# An antibody against a GIY-YIG nuclease family protein

The target, a GIY-YIG nuclease family protein from the Patescibacteria group: MYFVYLLQSEKDHQYYIGQTQDLSIRLEQHNAGTVRSTRHRTPFRLVGHETHPTRAEARWREYTLKRSAHQRKKFIEKLTHIPG

The starting antibody's heavy and light variable domains: VH: EVQLVESGGGLVQPGGSLRLSCAASGFTFSSYQMHWVRQAPGKGLEWVASIWVEVNVKYYADSVKGRFTISADTSKNTAYLQMNSLRAEDTAVYYCARGNEVGGSRGGLAYWGQGTLVTVSS VL: DIQMTQSPSSLSASVGDRVTITCRASQSIRSYLAWYQQKPGKAPKLLIYSASTLQSGVPSRFSGSRSGTDFTLTISSLQPEDFATYYCQQNGYSPYTFGQGTKVEIK

Co-folded model of the target and the binder:
């Protein structure tokens, strides 16, 4: 199983979207400061995730969420339970 | 119907260990977050730990970090709370609870077990 | 840690009264707040989540609202089964802290 996940920085309160096969390990990597793009925004908490049966589907979902503000907003609303 | 049944409470001396179990039924166990919430006699509610079962992501209250471990066994539909280095202030009824949303974190605790009493006393 | 301060600690009311309970967060929790009812010897029961969303099966006399970091639970017309202790909980930011509770008693 592959996961498309939503994190929130406890430092700046902004979101981060990613894809992984092991979310427990990936979250630890973020919070250990070993992910260059998020190092200065730690710590993060998991807000939610979607599950996909294949890597290709998860990568396509992640790609879509990073390029479509509309799809990203809907994803965030779903996982945070905050409309709008 | 959703059911949660805690077990494993009892009397233990300070510094001791105990493992609580929460047997779950009536839902797809791996799809939800499981929580432990405790209540000392005559006191309010205190969140203890949460686990996102499918992804094995865990969170703990500061008062229990390093001493307690939350876990889940999807083959048995059971969540656990391993409690080590117990102290008198850990004396409480321990509830397990399930969140009301799949894949999200910020709904409420819609389902609760009956609770199991843990007494830490010399 | 985000502290949740409930007021009052207790109140006395009669059947039919409008009851309000407030909960203040020590910092912004957006709308990530739930309300619970607990009767003696029983597990808590979820009433409201996301500050104002009524849980399924909860009577419509219960409502929740938010103003900044101040949250309010309202019982529009108190019923005999509503005498209980009420707790708020923030569930936006770990640790997911509860308020200390408000006991609603018969006047």
């Amino acid at each position: 199983m592959y996961f498309v996940y939503l994190l929130q920085s406890e430092k700046d309160h902004q979101y981060y979207i990613g894809q992984t096969q092991d979310l427990s390990i990936r979250l630890e990597q973020h919070n250990a400061g070993t992910v260059r793009s998020t190092r200065h925004r730690t710590p993060f908490r998991l807000v939610g995730h979607e599950t996909h049966p294949t890597r290709a589907e998860a990568r396509w979902r992640e790609y879509t969420l990073k390029r479509s503000a509309h799809q990203r907003k809907k994803f965030i609303e779903k996982l945070t339970h905050i409309p709008g | 119907e959703v059911q949660l049944v805690e077990s494993g409470g009892g009397l233990v001396q300070p510094g001791g260990s105990l493992r609580l179990s929460c047997a779950a039924s009536g839902f797809t166990f791996s799809s939800y977050q499981m929580h432990w919430v405790r209540q000392a006699p005559g006191k309010g509610l205190e969140w203890v730990a949460s686990i996102w079962v499918e992804v094995n992501v865990k969170y703990y209250a500061d008062s229990v970090k390093g001493r307690f471990t939350i876990s889940a066994d999807t083959s048995k539909n059971t969540a656990y709370l391993q409690m080590n280095s117990l102290r008198a202030e850990d004396t409480a009824v321990y509830y397990c609870a399930r969140g009301n949303e799949v894949g999200g974190s910020r709904g409420g605790l819609a389902y609760w077990g009956q609770g199991t009493l843990v007494t830490v006393s010399s | 840690d985000i502290q949740m301060t409930q007021s009052p600690s207790s109140l006395s009311a009669s059947v039919g009264d409008r009851v309000t309970i407030t909960c203040r967060a020590s910092q912004s929790i957006r709308s990530y707040l739930a309300w619970y009812q607990q009767k003696p010897g029983k597990a808590p029961k979820l009433l409201i989540y996301s500050a104002s969303t009524l849980q399924s099966g909860v009577p419509s006399r219960f409502s929740g609202s938010r103003s900044g970091t101040d949250f309010t639970l309202t019982i529009s017309s108190l019923q005999p089964e509503d005498f209980a202790t009420y707790y708020c909980q923030q569930n936006g930011y770990s640790p997911y802290t509860f308020g200390q509770g408000t006991k609603v008693e018969i006047k």

The site centers on a target strand running from Arg45 to Thr51, with Phe3 and Gln8 on strand segments nearby. A helix bearing Leu23, Ser24 and Leu27 borders it, as does the stretch from Leu79 to His81. Heavy CDR-H2 and CDR-H3 meet the central strand, while the light chain reaches toward Gln8, His13 and Ile82. Residues are numbered sequentially along each chain.

Every structure and binding change here is a computed prediction, not a laboratory observation.

## CDR-H2 and the central strand

Is lysine in place of heavy Asn56 likely to gain or lose affinity? It is predicted to gain. The asparagine's backbone makes a hydrogen bond with target Ser24, whereas the lysine only grazes that residue, so the contacts do not explain the gain. Lys56 joins the best design so far, the basis for each new trial.

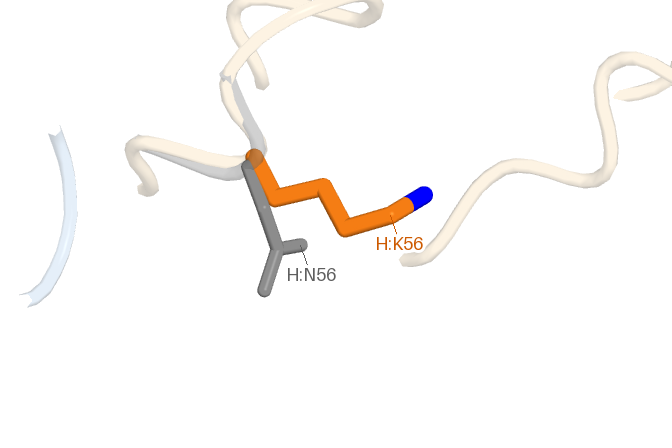
Lysine in place of heavy Asn56, with the old side chain gray and the new one orange; target residues, blue in these close-ups, are too distant to appear here. Here and below, any dashes link polar atoms that lie close in one sampled model; only those that persist from model to model count as bonds in the text.

Would valine in place of heavy Glu54, together with leucine in place of heavy Gly103, hurt the antibody's grip? Yes, the predicted loss is large, and no reliable bound arrangement emerges. Glu54 lies against target Phe3 and Thr51 and hydrogen-bonds to the latter, while Gly103 pairs backbone to backbone with target His49. Valine cannot make that side-chain bond, and leucine may disturb the pairing, but this trial cannot separate them.

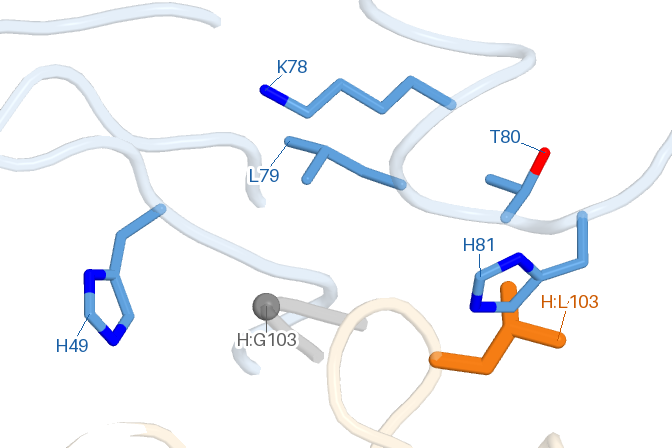
Leucine in place of heavy Gly103, laid onto the earlier design's pose, with target His49 and Lys78 through His81.

What is the effect of tyrosine in place of heavy Trp52 plus tryptophan in place of heavy Val55? Strongly negative, by prediction, with no dependable placement on the target. Trp52 covers the target strand from Leu46 to His49, and Val55 nestles among target Phe3, Leu23 and His49. Shrinking one side chain while enlarging the other plausibly spoils a close nonpolar fit.

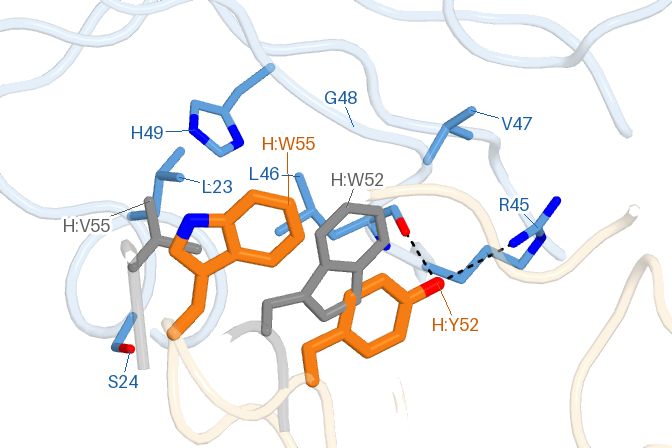
Tyrosine and tryptophan in place of heavy Trp52 and Val55, with target Leu23, Ser24 and Arg45 through His49.

## CDR-H3 beside target Leu79

Is serine in place of heavy Gly104 harmful or helpful? Harmful, as modelled. Glycine only brushes target Val47, Leu79 and His81. Serine rests against Leu79 and hydrogen-bonds to its backbone, while heavy Arg106 gains contact with target Thr80 and light Tyr93 with target Arg45. Added contacts evidently need not mean a better design.

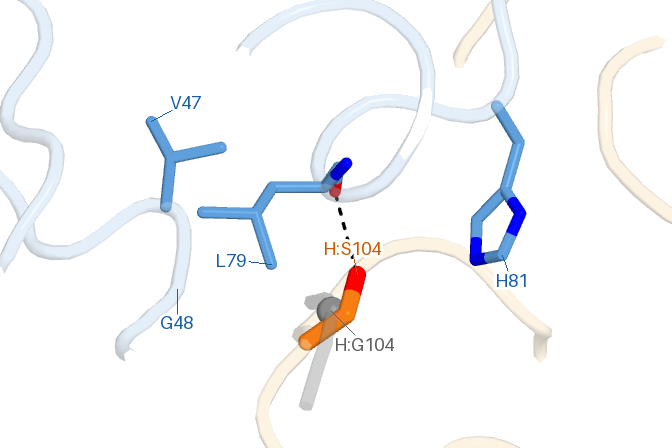
Serine in place of heavy Gly104, with target Val47, Gly48, Leu79 and His81.

Does alanine in place of heavy Gly104 improve, impair or maintain binding? It is predicted to impair it severely, leaving the complex without a trustworthy structure. Glycine's faint contacts do not explain why one methyl group matters so much. The loop's shape may be sensitive here, between two residues that bond to the target's backbone.

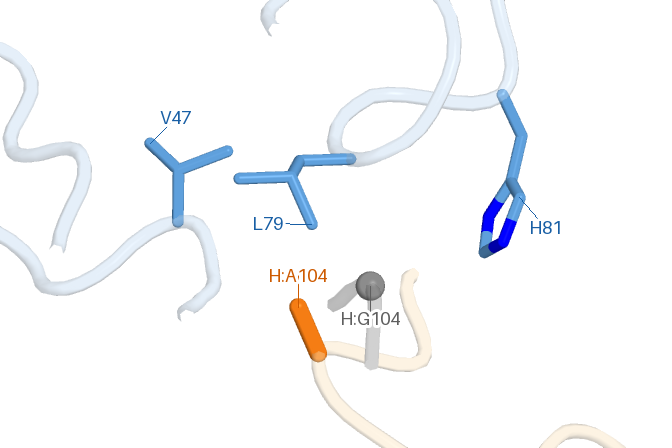
Alanine in place of heavy Gly104, with target Val47, Leu79 and His81.

## The polar contacts along the strand

Is valine in place of heavy Glu54, now with threonine in place of heavy Ser105, expected to enhance or reduce affinity? It is expected to reduce it. Valine gives up the contacts with target Phe3 and Thr51 and only skims Met1 and His49. Ser105 bonds to the backbone of target Val47, but threonine holds no lasting contact. Heavy Gly103 also loses its pairing with target His49, and heavy Glu101 leaves target His81. CDR-H3 appears to loosen, though either mutation could be responsible.

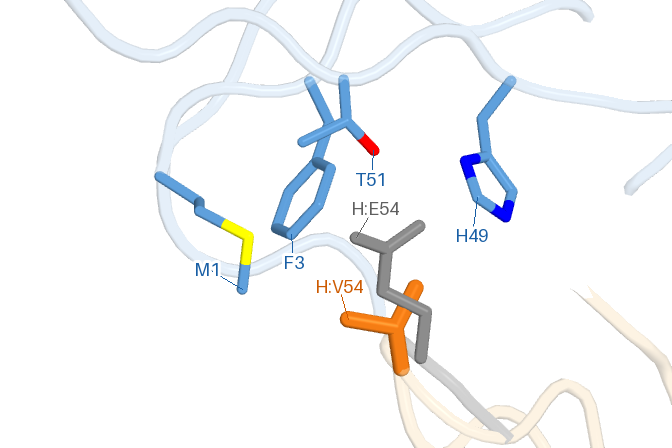
Valine in place of heavy Glu54, with target Met1, Phe3, His49 and Thr51.

Is tyrosine in place of heavy Glu54 likely to gain or lose affinity? It is predicted to lose a great deal, and the antibody finds no convincing position. This trial isolates position 54. A bulky ring probably cannot reproduce the way glutamate lies along target Phe3 while offering a carboxylate to Thr51.

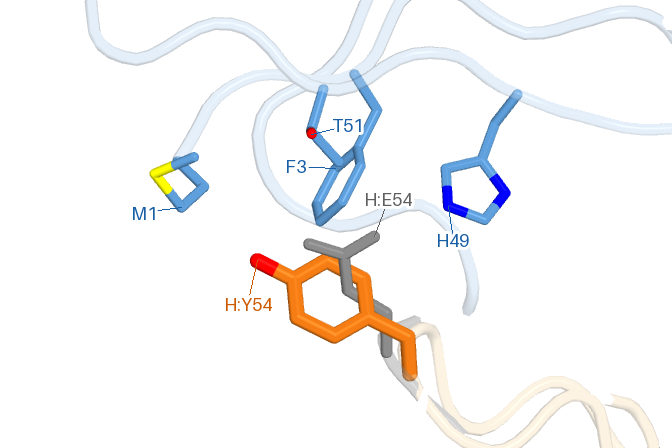
Tyrosine in place of heavy Glu54, with target Met1, Phe3, His49 and Thr51.

## The light chain and the heavy loops

Would aspartate in place of heavy Glu54, with lysine in place of light Tyr32, hurt the grip? Yes, modelled binding weakens. Aspartate keeps the charge but is shorter, and it bonds to target His49 instead of reaching Phe3 and Thr51. Lysine retains tyrosine's contact with target Ile82 and adds a bond to the backbone of Thr80, while heavy Arg106 loses its bond to target Gln8. Reach may matter at position 54, although the paired mutation clouds that inference.

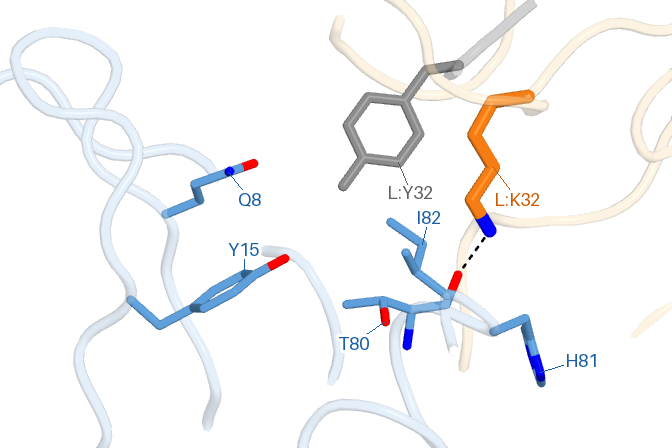
Lysine in place of light Tyr32, with target Gln8, Tyr15, Thr80, His81 and Ile82.

What does alanine in place of light Ser94 do to binding? Negative, says the prediction. This CDR-L3 serine lies at the fringe of target Glu10 and Arg45, and alanine only skims Arg45. Light Tyr93 gains contact with Arg45, but heavy Arg106 loses its bond to target Gln8, so the cost may be indirect.

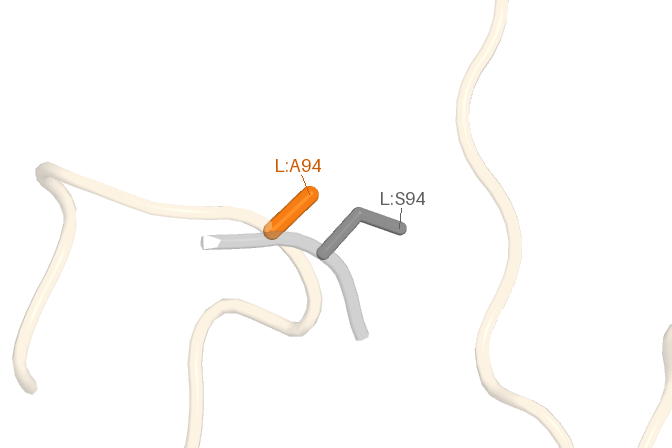
Alanine in place of light Ser94, with no target residue close enough to be drawn.

Are asparagine in place of heavy Gly103 and glutamate in place of light Arg30 harmful or helpful together? Helpful, as computed. Asparagine preserves the backbone pairing with target His49, lies against that residue and adds a hydrogen bond to it. Arg30 touches target His13 and bonds to its backbone, whereas glutamate bonds to target Gln8, whose amide suits a carboxylate partner. Heavy Arg106 also gains contact with target Thr80. Neither mutation can claim the credit alone, and both are carried forward.

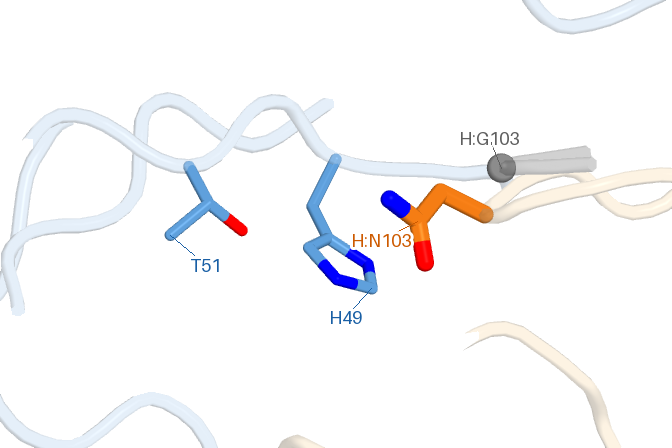
Asparagine in place of heavy Gly103, with target His49 and Thr51.

Does arginine in place of both heavy Glu54 and heavy Lys56 improve, impair or maintain binding? It impairs predicted binding sharply. Arg54 still touches target Phe3 but loses glutamate's bonds to His49 and Thr51. Arg56, like lysine, only grazes target Ser24, and light Tyr93 gains contact with target Arg45. The lost carboxylate is the likelier cause, given the other results at position 54.

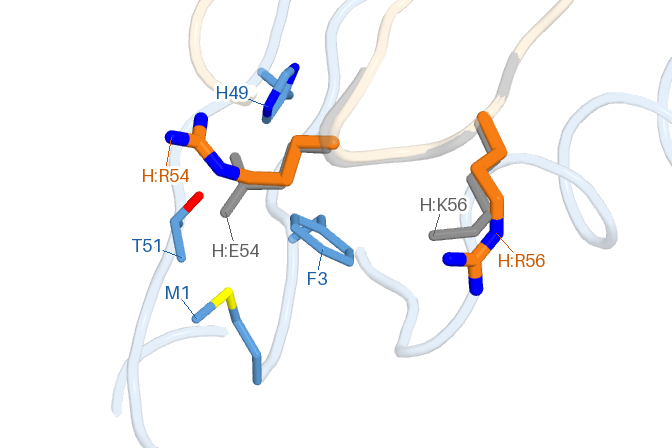
Arginine in place of heavy Glu54 and Lys56, with target Met1, Phe3, His49 and Thr51.

## CDR-H3 and the surroundings of target Arg45

Is asparagine in place of heavy Gly104 expected to enhance or reduce affinity? It is expected to reduce it. Glycine brushes target Val47, Gly48 and Leu79, while asparagine brushes only Val47, and light Tyr93 shifts from target His13 to Arg45. The amide finds no bonding partner, which may make it costly to accommodate.

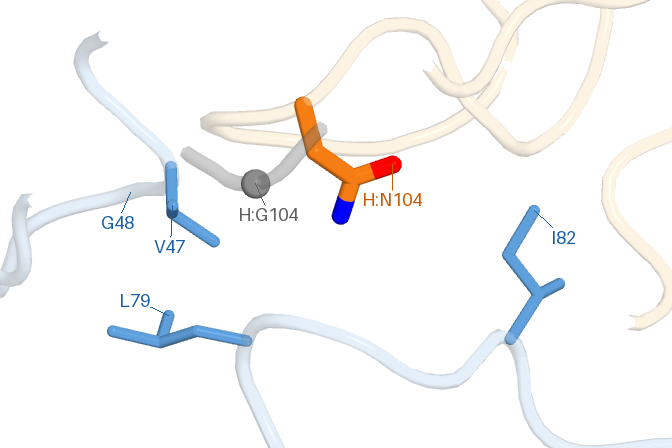
Asparagine in place of heavy Gly104, with target Val47, Gly48, Leu79 and Ile82.

Is glycine in place of heavy Arg106 likely to gain or lose affinity? It is predicted to gain. Arginine leans on target Thr80 and His81, which glycine scarcely reaches. However, heavy Ser105 now pairs backbone to backbone with target Leu79, and light Tyr32 lies against target Arg45 and hydrogen-bonds to it. Removing a long, positive side chain may let its neighbors settle more favorably. Gly106 is kept.

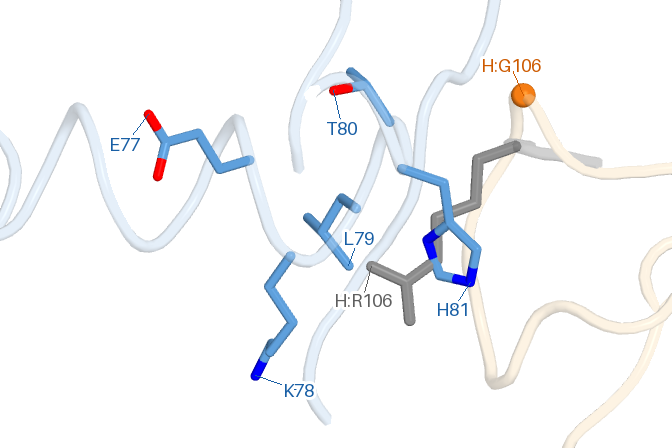
Glycine in place of heavy Arg106, with target Glu77 through His81.

Would arginine in place of heavy Asn103, with tryptophan in place of light Tyr32, hurt the grip? Yes, the computed grip weakens. Arginine keeps none of asparagine's steady contacts with target His49, including the backbone pairing. Tryptophan touches target Arg45, Thr80 and Ile82 but forfeits tyrosine's hydrogen bond to Arg45. Light Glu30 gains a bond to target His13, apparently too little to offset the losses at the two mutated positions.

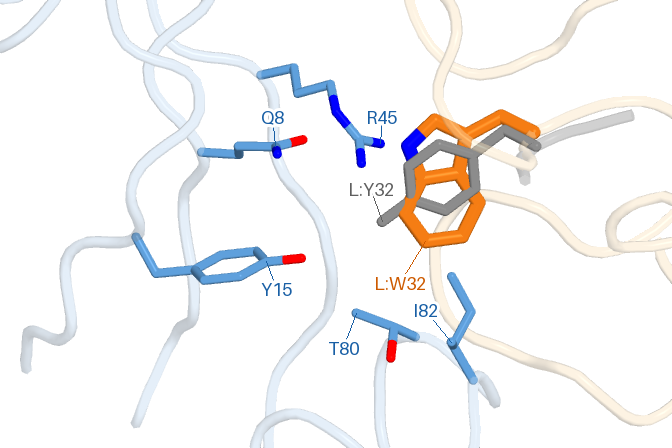
Tryptophan in place of light Tyr32, with target Gln8, Tyr15, Arg45, Thr80 and Ile82.

What is the effect of asparagine in place of heavy Gly104, now that Gly106 is present? The predicted effect is again negative. This time asparagine presses against target Leu79, and heavy Ser105 gains a bond to target Arg45. Yet Ser105 loses its backbone pairing with Leu79, and light Tyr32 leaves target Ile82. A polar amide may be a poor companion for leucine.

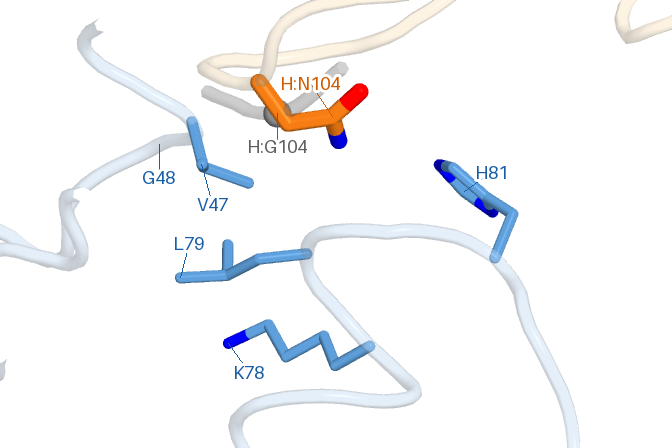
Asparagine in place of heavy Gly104 in the Gly106 design, with target Val47, Gly48, Lys78, Leu79 and His81.

Are valine in place of heavy Gly104 and phenylalanine in place of light Tyr93 harmful or helpful together? Helpful, by prediction, and both are kept. Valine rests against target Leu79, which glycine only brushes. Phenylalanine gives up tyrosine's bonds to target Gln8 and His13 and its contact with Glu10, but stays against Arg45. Heavy Ser105 and light Tyr32 gain and lose the same contacts as with Asn104, so those shifts cannot explain the different outcome. Valine's nonpolar branches may suit Leu79, but alanine fared very poorly in an earlier design, and Phe93 could account for the gain.

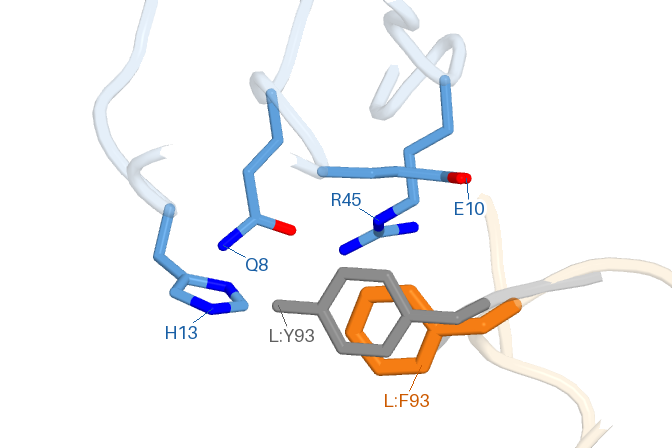
Phenylalanine in place of light Tyr93, with target Gln8, Glu10, His13 and Arg45.

## The whole interface

The best design overall carries heavy Lys56, Asn103, Val104 and Gly106 with light Glu30 and Phe93. It is predicted to bind far better than the starting antibody, through a confidently modelled interface.

Its sequence: VH: EVQLVESGGGLVQPGGSLRLSCAASGFTFSSYQMHWVRQAPGKGLEWVASIWVEVKVKYYADSVKGRFTISADTSKNTAYLQMNSLRAEDTAVYYCARGNEVNVSGGGLAYWGQGTLVTVSS VL: DIQMTQSPSSLSASVGDRVTITCRASQSIESYLAWYQQKPGKAPKLLIYSASTLQSGVPSRFSGSRSGTDFTLTISSLQPEDFATYYCQQNGFSPYTFGQGTKVEIK

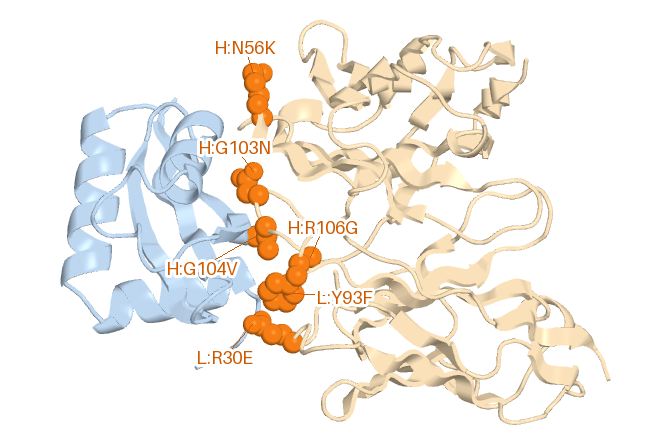
The final complex, with the target pale blue, the antibody pale orange and side chains that differ from the start shown as orange spheres.

So what does this target want from a binder? The predictions favor close coverage of its central strand. Heavy Trp52 supplies a broad aromatic face, while compact, nonpolar heavy Val55 and Val57 fit against target Phe3 and the Leu23 helix. Heavy Tyr59, Asn103 and Ser105 bond to the strand's backbone at Leu46, His49 and Val47, respectively. Heavy position 54 appears to need glutamate's reach and carboxylate for target Thr51, since every variant that replaces it fares worse.

Around that core, the predictions favor glycine over arginine at heavy 106, and heavy Glu101 keeps hold of target His81. Light Tyr32, Phe93 and the backbone of Gly92 gather around target Arg45, and light Glu30 bonds to target Gln8. Lysine is preferred to asparagine at heavy 56 for reasons the contacts leave open. Asn103 with Glu30, and Val104 with Phe93, are supported only as pairs.

The predictions argue against serine, alanine or asparagine at heavy 104, alanine at light 94, and resizing heavy Trp52 and Val55 together. Above all, they disfavor changes that cost the hydrogen bonds along the target's strand, even when new contacts appear elsewhere.